Researcher: The target is a protein-tyrosine-phosphatase from Lactobacillaceae.

Target sequence: MKKVLFVCHGNVCRSAMAQAIFSKIVKERGLENEIAVDSAATSTEEIGNPPHPEVRNLLDRKQISYAGQHSRQIESSDFQKYDLIIGMDYENMNNLLHWAPKDQAHKIHLCLDVIDGMQGKEIADPWYTGNFDLTFEQINEAMPKWIDYVLNM

Starting nanobody: QGQLVESGGGLVQPGGSLRLSCADAGDTFDLLLMAWYRQAPGKERELVARIFGDDYTYYADFVKGRFTISRDNAKSTLYLQMNSLKPEDTAMYYCARYNFYPKAPESSLYWGQGTRVTVSA

Modeller: Every structure and outcome here is computed, not measured in an experiment.

Researcher: What does the first round, L32Y/Y101N, do for the binder?

Modeller: Predicted affinity is far higher, and this variant becomes the reference. The start has no reliable placement on the target. Now Y32 in CDR1 lies against target Y90, L110 and G120 and hydrogen-bonds to target D113, something a leucine side chain cannot do. N101 in CDR3 makes no lasting contact, though either change could contribute.

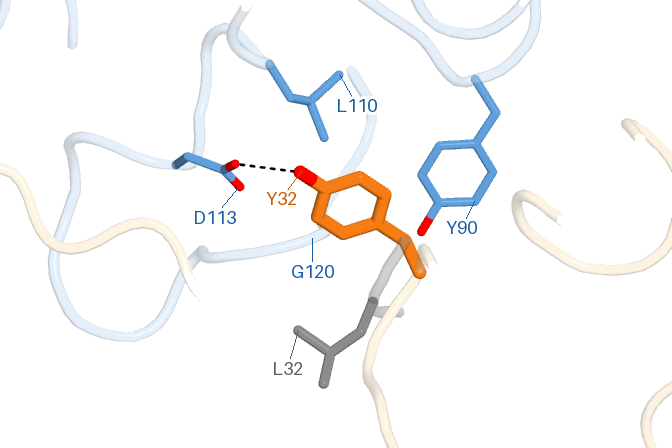
L32Y beside target Y90, L110, D113 and G120, with the old side chain gray, the new one orange and target residues blue. In every panel, a dashed line is a polar contact in that particular model; the text goes by what most predictions agree on, which may be fewer bonds.

Researcher: What about Y58R/P105A?

Modeller: Computed binding goes down sharply. In the reference, Y58 in CDR2 rests on target H98 and P105 in CDR3 grazes target Y149, whereas the variant has no dependable pose. Losing either the aromatic contact or proline's stiffening of the loop could be responsible.

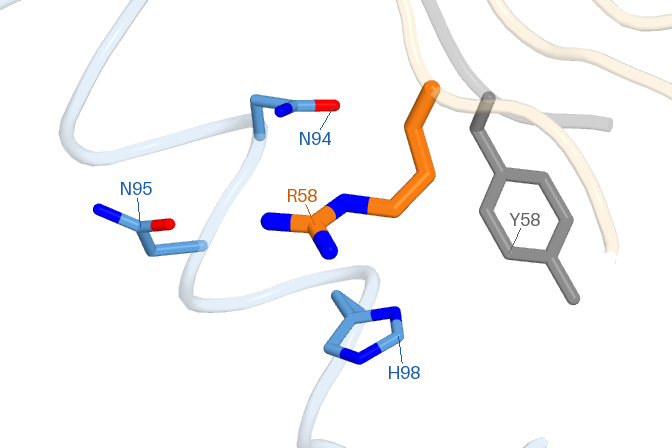
Y58R near target N94, N95 and H98.

Researcher: And R50V/G53F, both in CDR2?

Modeller: The pair is predicted to bind much worse, with no clear docking position. Binder R50 reaches target L97 in the reference, and G53 skims target Y90. Valine may be too short, or phenylalanine too bulky for glycine's place.

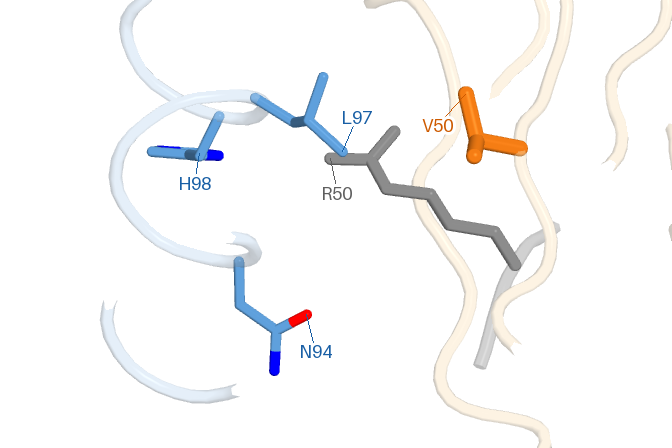
R50V with target N94, L97 and H98.

Researcher: How does Y32Q/R50F fare?

Modeller: It is computed to be highly unfavorable, and its placement is uncertain. Glutamine removes the ring lying against target Y90 and L110, while phenylalanine replaces a flexible, charged chain beside target L97. Their effects cannot be separated.

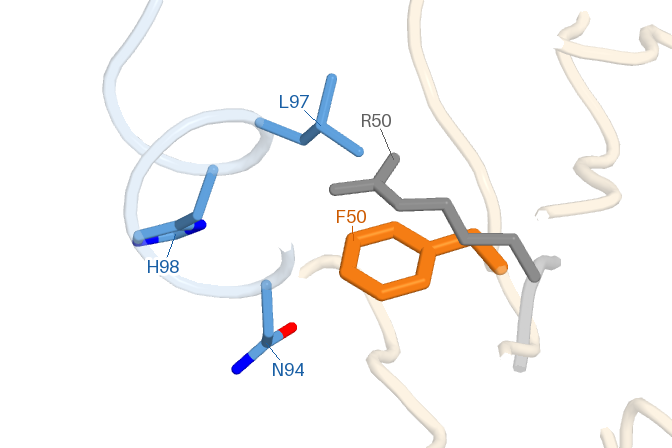
R50F beside target N94, L97 and H98.

Researcher: What happens with Y98K alone?

Modeller: It is expected to be a much weaker binder. Y98, in the binder's CDR3, hydrogen-bonds to target H109, and with lysine no convincing complex emerges. A flexible cation probably substitutes poorly for a rigid ring holding a hydroxyl in place.

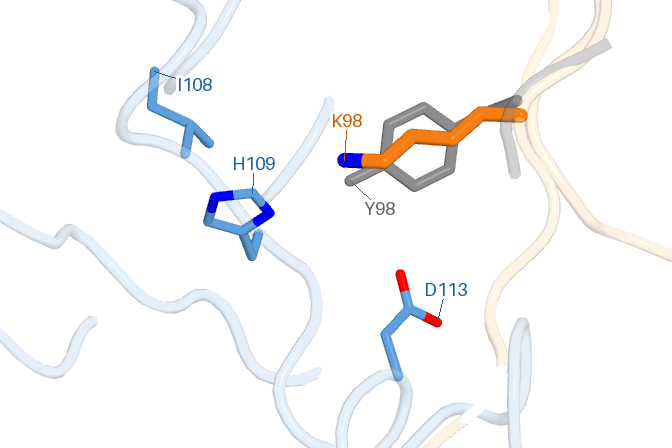
Y98K laid onto the reference pose, with target I108, H109 and D113.

Researcher: And F52A/P102Y?

Modeller: Predicted affinity is far lower, with the pose unresolved. F52 in CDR2 normally covers target Y90, M93, N94 and L97, a partly hydrophobic helical surface that alanine seems too small to fill. P102 in CDR3 sits against target Y149, so replacing it may also cost something.

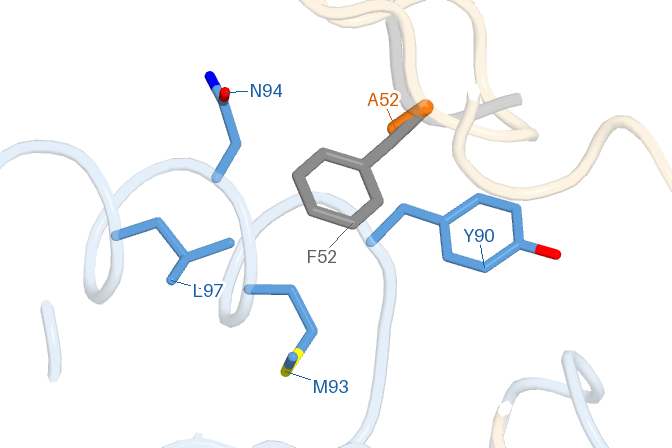
F52A overlaid on the reference pose, with target Y90, M93, N94 and L97.

Researcher: What does G53M/Y98N give?

Modeller: Computed binding falls steeply, and the binder cannot be placed reliably. Methionine adds bulk where glycine just brushes target Y90. Asparagine can form hydrogen bonds, but may not reach target H109 as tyrosine does.

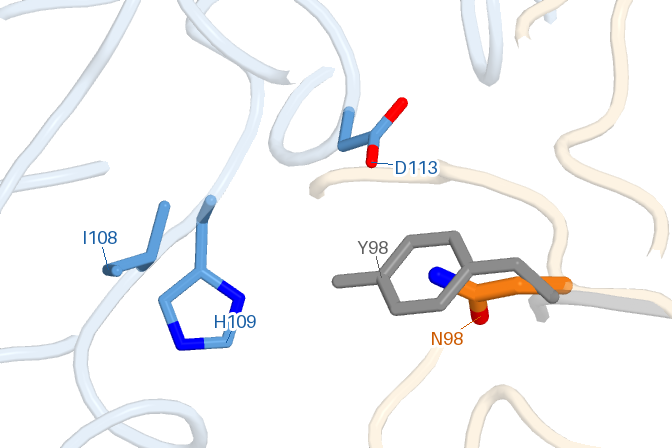
Y98N laid onto the reference pose, near target I108, H109 and D113.

Researcher: How about T28S/F52I/Y98L/A104T?

Modeller: That set is predicted to bind far worse and has no settled pose. Binder T28 and A104 have no regular target partners, so suspicion falls on losing the F52 ring against the helix and the Y98 bond to target H109. Being hydrophobic may not be enough at those positions.

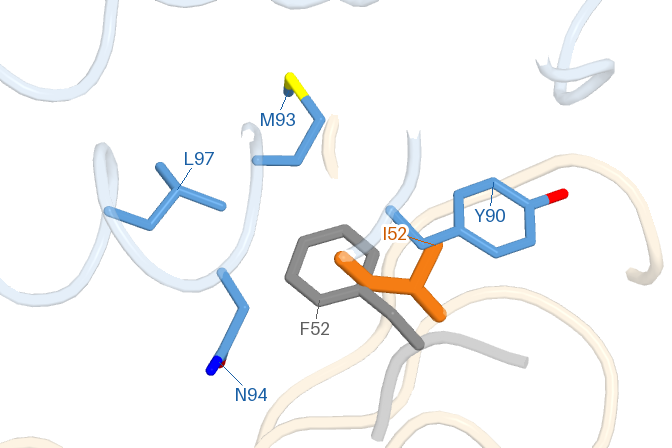
F52I with target Y90, M93, N94 and L97.

Researcher: And Y32F/R50P/G53V/Y98L?

Modeller: It is computed to be strongly unfavorable, leaving no trustworthy pose. The binder loses the tyrosines that bond to target D113 and H109, along with the arginine against target L97. Proline and valine could also distort the CDR2 backbone.

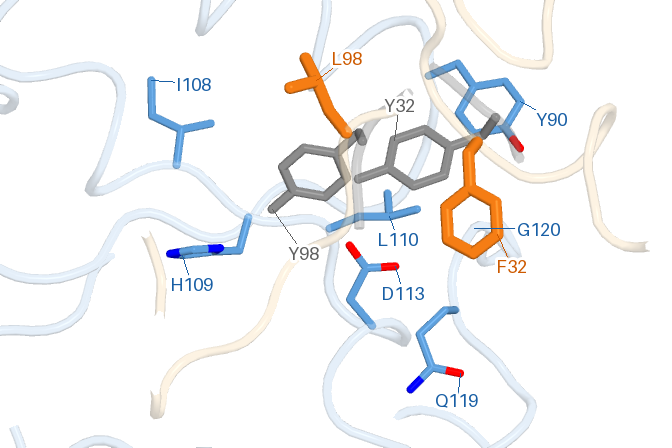
Y32F and Y98L overlaid on the reference pose, with target residues including Y90, H109, L110 and D113.

Researcher: What comes of Y32F/F52L/G53L/F100N?

Modeller: Predicted affinity is much lower, and the new contacts are uncertain. In the reference, F100 in CDR3 nestles among target H109, D113, W146 and Y149, aromatic-rich surroundings that probably suit a small amide poorly. The other changes all alter residues touching target Y90, so the blame may be shared.

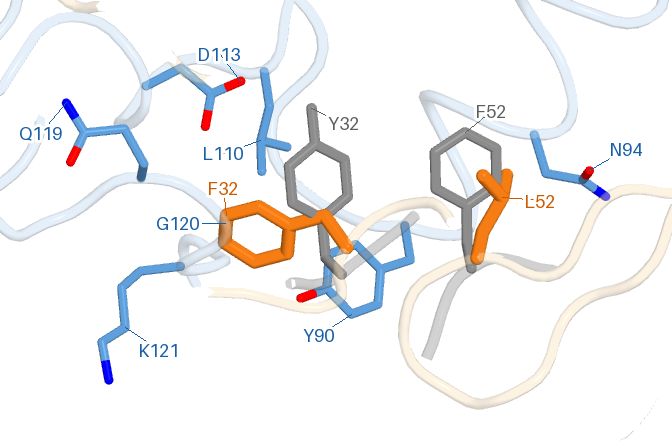
F52L and Y32F laid onto the reference pose, with target residues including Y90, N94, L110 and D113.

Researcher: What about Y56K by itself?

Modeller: Computed binding goes down a long way. Y56 in CDR2 lies across target Y90, E91 and N94, and the lysine variant finds no stable placement. Although lysine could in principle pair with that glutamate, the broad ring appears to matter more.

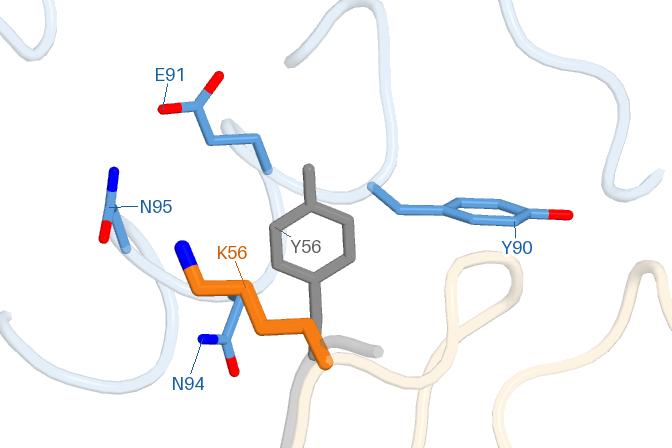
Y56K overlaid on the reference pose, with target Y90, E91, N94 and N95.

Researcher: And Y58N/Y98F/P102G/A104S?

Modeller: It is expected to be a weaker binder, and it docks differently. N58 and G102 lose their predecessors' contacts with target H98 and Y149. F98 gives up the bond to target H109, instead meeting target Y90 and making a backbone hydrogen bond with target N94, while S104 grazes target E91. The new contacts apparently fail to compensate, and L32Y/Y101N remains the reference.

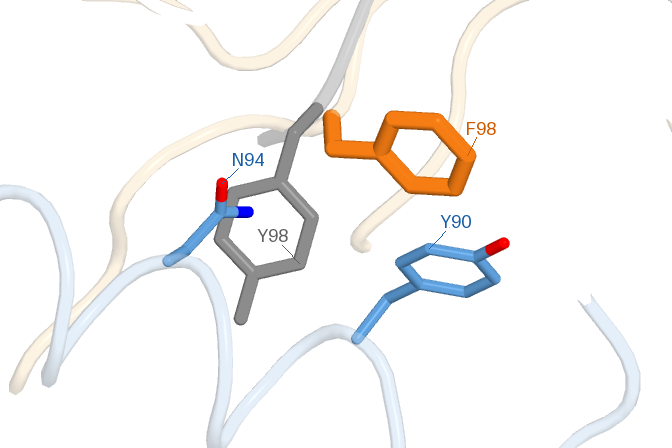
Y98F with target Y90 and N94, the old binder laid onto the new pose.

Researcher: How does D30R/Y58N/N99V/S108Y fare?

Modeller: It is predicted to bind better and becomes the reference. Y108 in CDR3 reaches target A105 and H106, where serine had no lasting contact, and binder E44 gains a salt bridge with target K102. Position 58 trades target H98 for N94, while positions 30 and 99 have no consistent partners before or after. The added ring is a plausible cause, but this round does not isolate it.

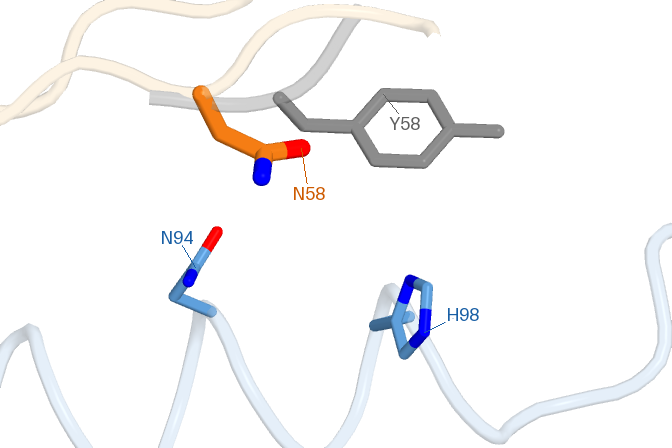
Y58N beside target N94 and H98.

Researcher: What does L31I do?

Modeller: Predicted affinity is lower, so leucine stays. Neither side chain at this CDR1 position touches the target consistently, so the contacts do not explain the result.

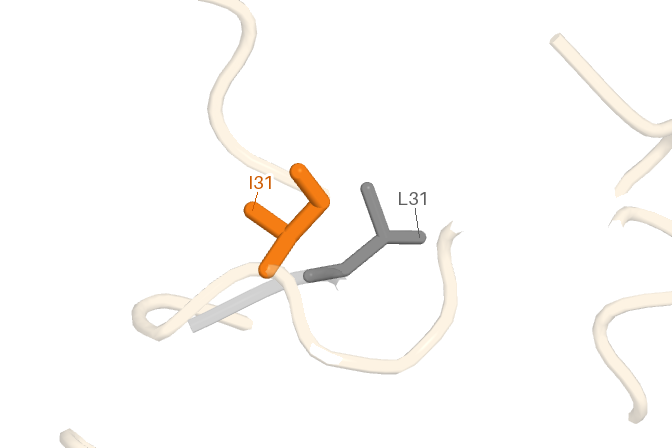
L31I, with no target residue close enough to be drawn.

Researcher: And R50A?

Modeller: Computed binding drops sharply, leaving no credible pose. This change isolates the arginine, whose long chain lies against target L97. Since valine, phenylalanine and proline also appear in losing variants, the position probably needs arginine's combination of reach and a polar tip.

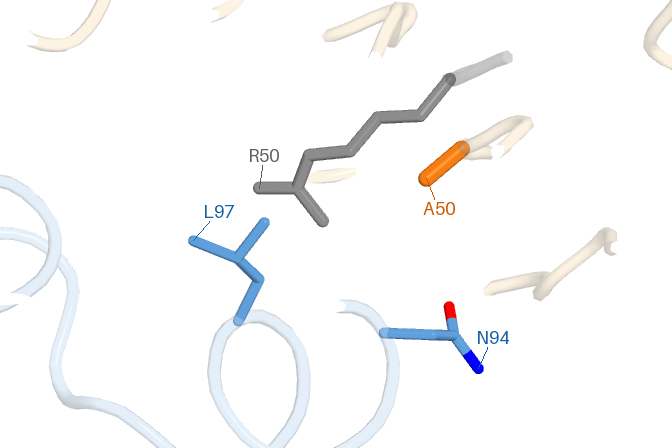
R50A near target N94 and L97.

Researcher: What about N58Y?

Modeller: It is computed to be favorable and is carried into the reference. The restored tyrosine rests on target H98, whereas asparagine touched target N94. Elsewhere, binder L33 now meets target Y90, binder R50 hydrogen-bonds to the backbone of target N94, and binder Y98 contacts target L97. The ring may seat the whole face better, which suggests the earlier combination gained despite Y58N.

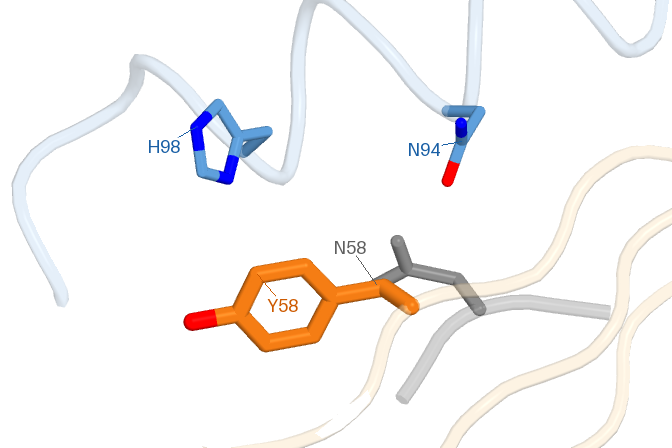
N58Y with target N94 and H98.

Researcher: How does R50S/Y108L do?

Modeller: It is expected to be a far weaker binder, with no reliable placement. Serine is probably too short to reproduce arginine's hydrogen bonds to target N94 and its contact with target L97. Leucine also removes the ring against target A105 and H106, at an unknown separate cost.

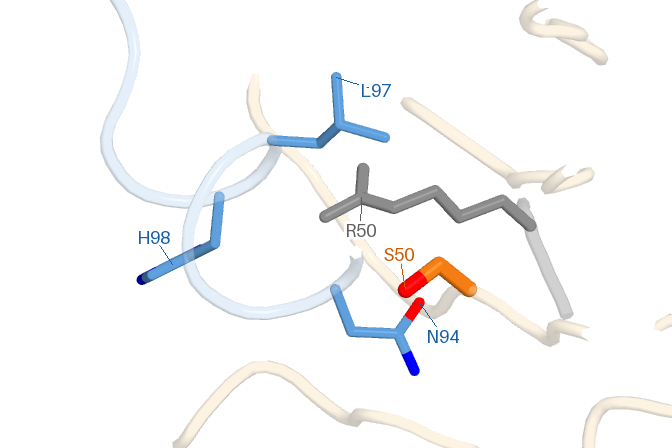
R50S beside target N94, L97 and H98.

Researcher: And E106Y?

Modeller: Predicted affinity is much lower. Both residues at this CDR3 position touch target H106, but with tyrosine, binder R50 loses its hydrogen bonds to the backbone and side chain of target N94. The larger, neutral residue may shift the binder enough to disturb another part of the interface.

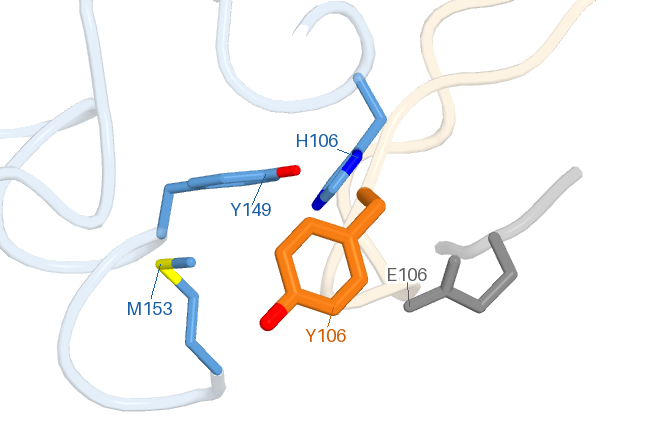
E106Y with target H106, Y149 and M153, the old binder laid onto the new pose.

Researcher: Which design ranks highest overall?

Modeller: The one carrying D30R/L32Y/N99V/Y101N/S108Y, with Y58 as in the start. It is predicted to bind far better than the starting nanobody, and its interface is modelled with confidence.

Its sequence: QGQLVESGGGLVQPGGSLRLSCADAGDTFRLYLMAWYRQAPGKERELVARIFGDDYTYYADFVKGRFTISRDNAKSTLYLQMNSLKPEDTAMYYCARYVFNPKAPESYLYWGQGTRVTVSA

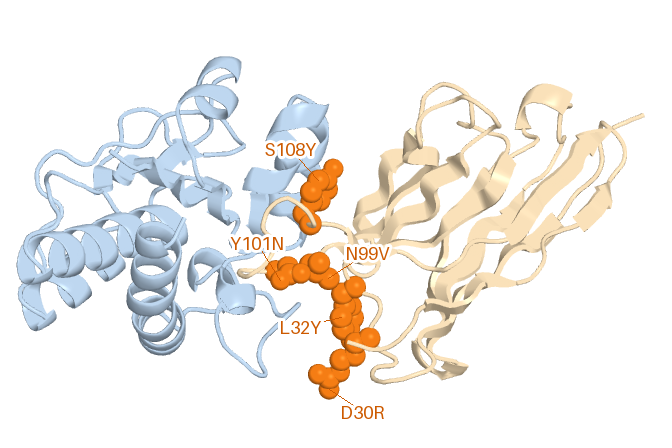
The whole final complex, with the target pale blue, the binder pale orange and side chains that differ from the start as orange spheres.

Researcher: What does this target want from a binder?

Modeller: The predictions favor aromatic side chains along the target's helical surface from Y90 to H98. Binder Y32, F52 and Y56, helped by L33, gather around target Y90, while binder Y58 meets target H98 and binder Y98 meets target L97. Among them, binder R50 supplies a long chain that hydrogen-bonds to target N94. Single changes give the clearest support for arginine at 50 and tyrosine at 56, 58 and 98.

In CDR3, they favor phenylalanine at 100 against target H109, D113, V114, W146 and Y149, proline at 102 against target Y149, and tyrosine at 108 against target A105 and H106, though that evidence comes from combined changes. Glutamate at 106 is preferred to tyrosine.

The predictions argue against shortening R50, exchanging interface rings for lysine or small residues and, less certainly, enlarging binder G53. Even a conservative change without a steady target contact, such as L31I, can lower predicted affinity.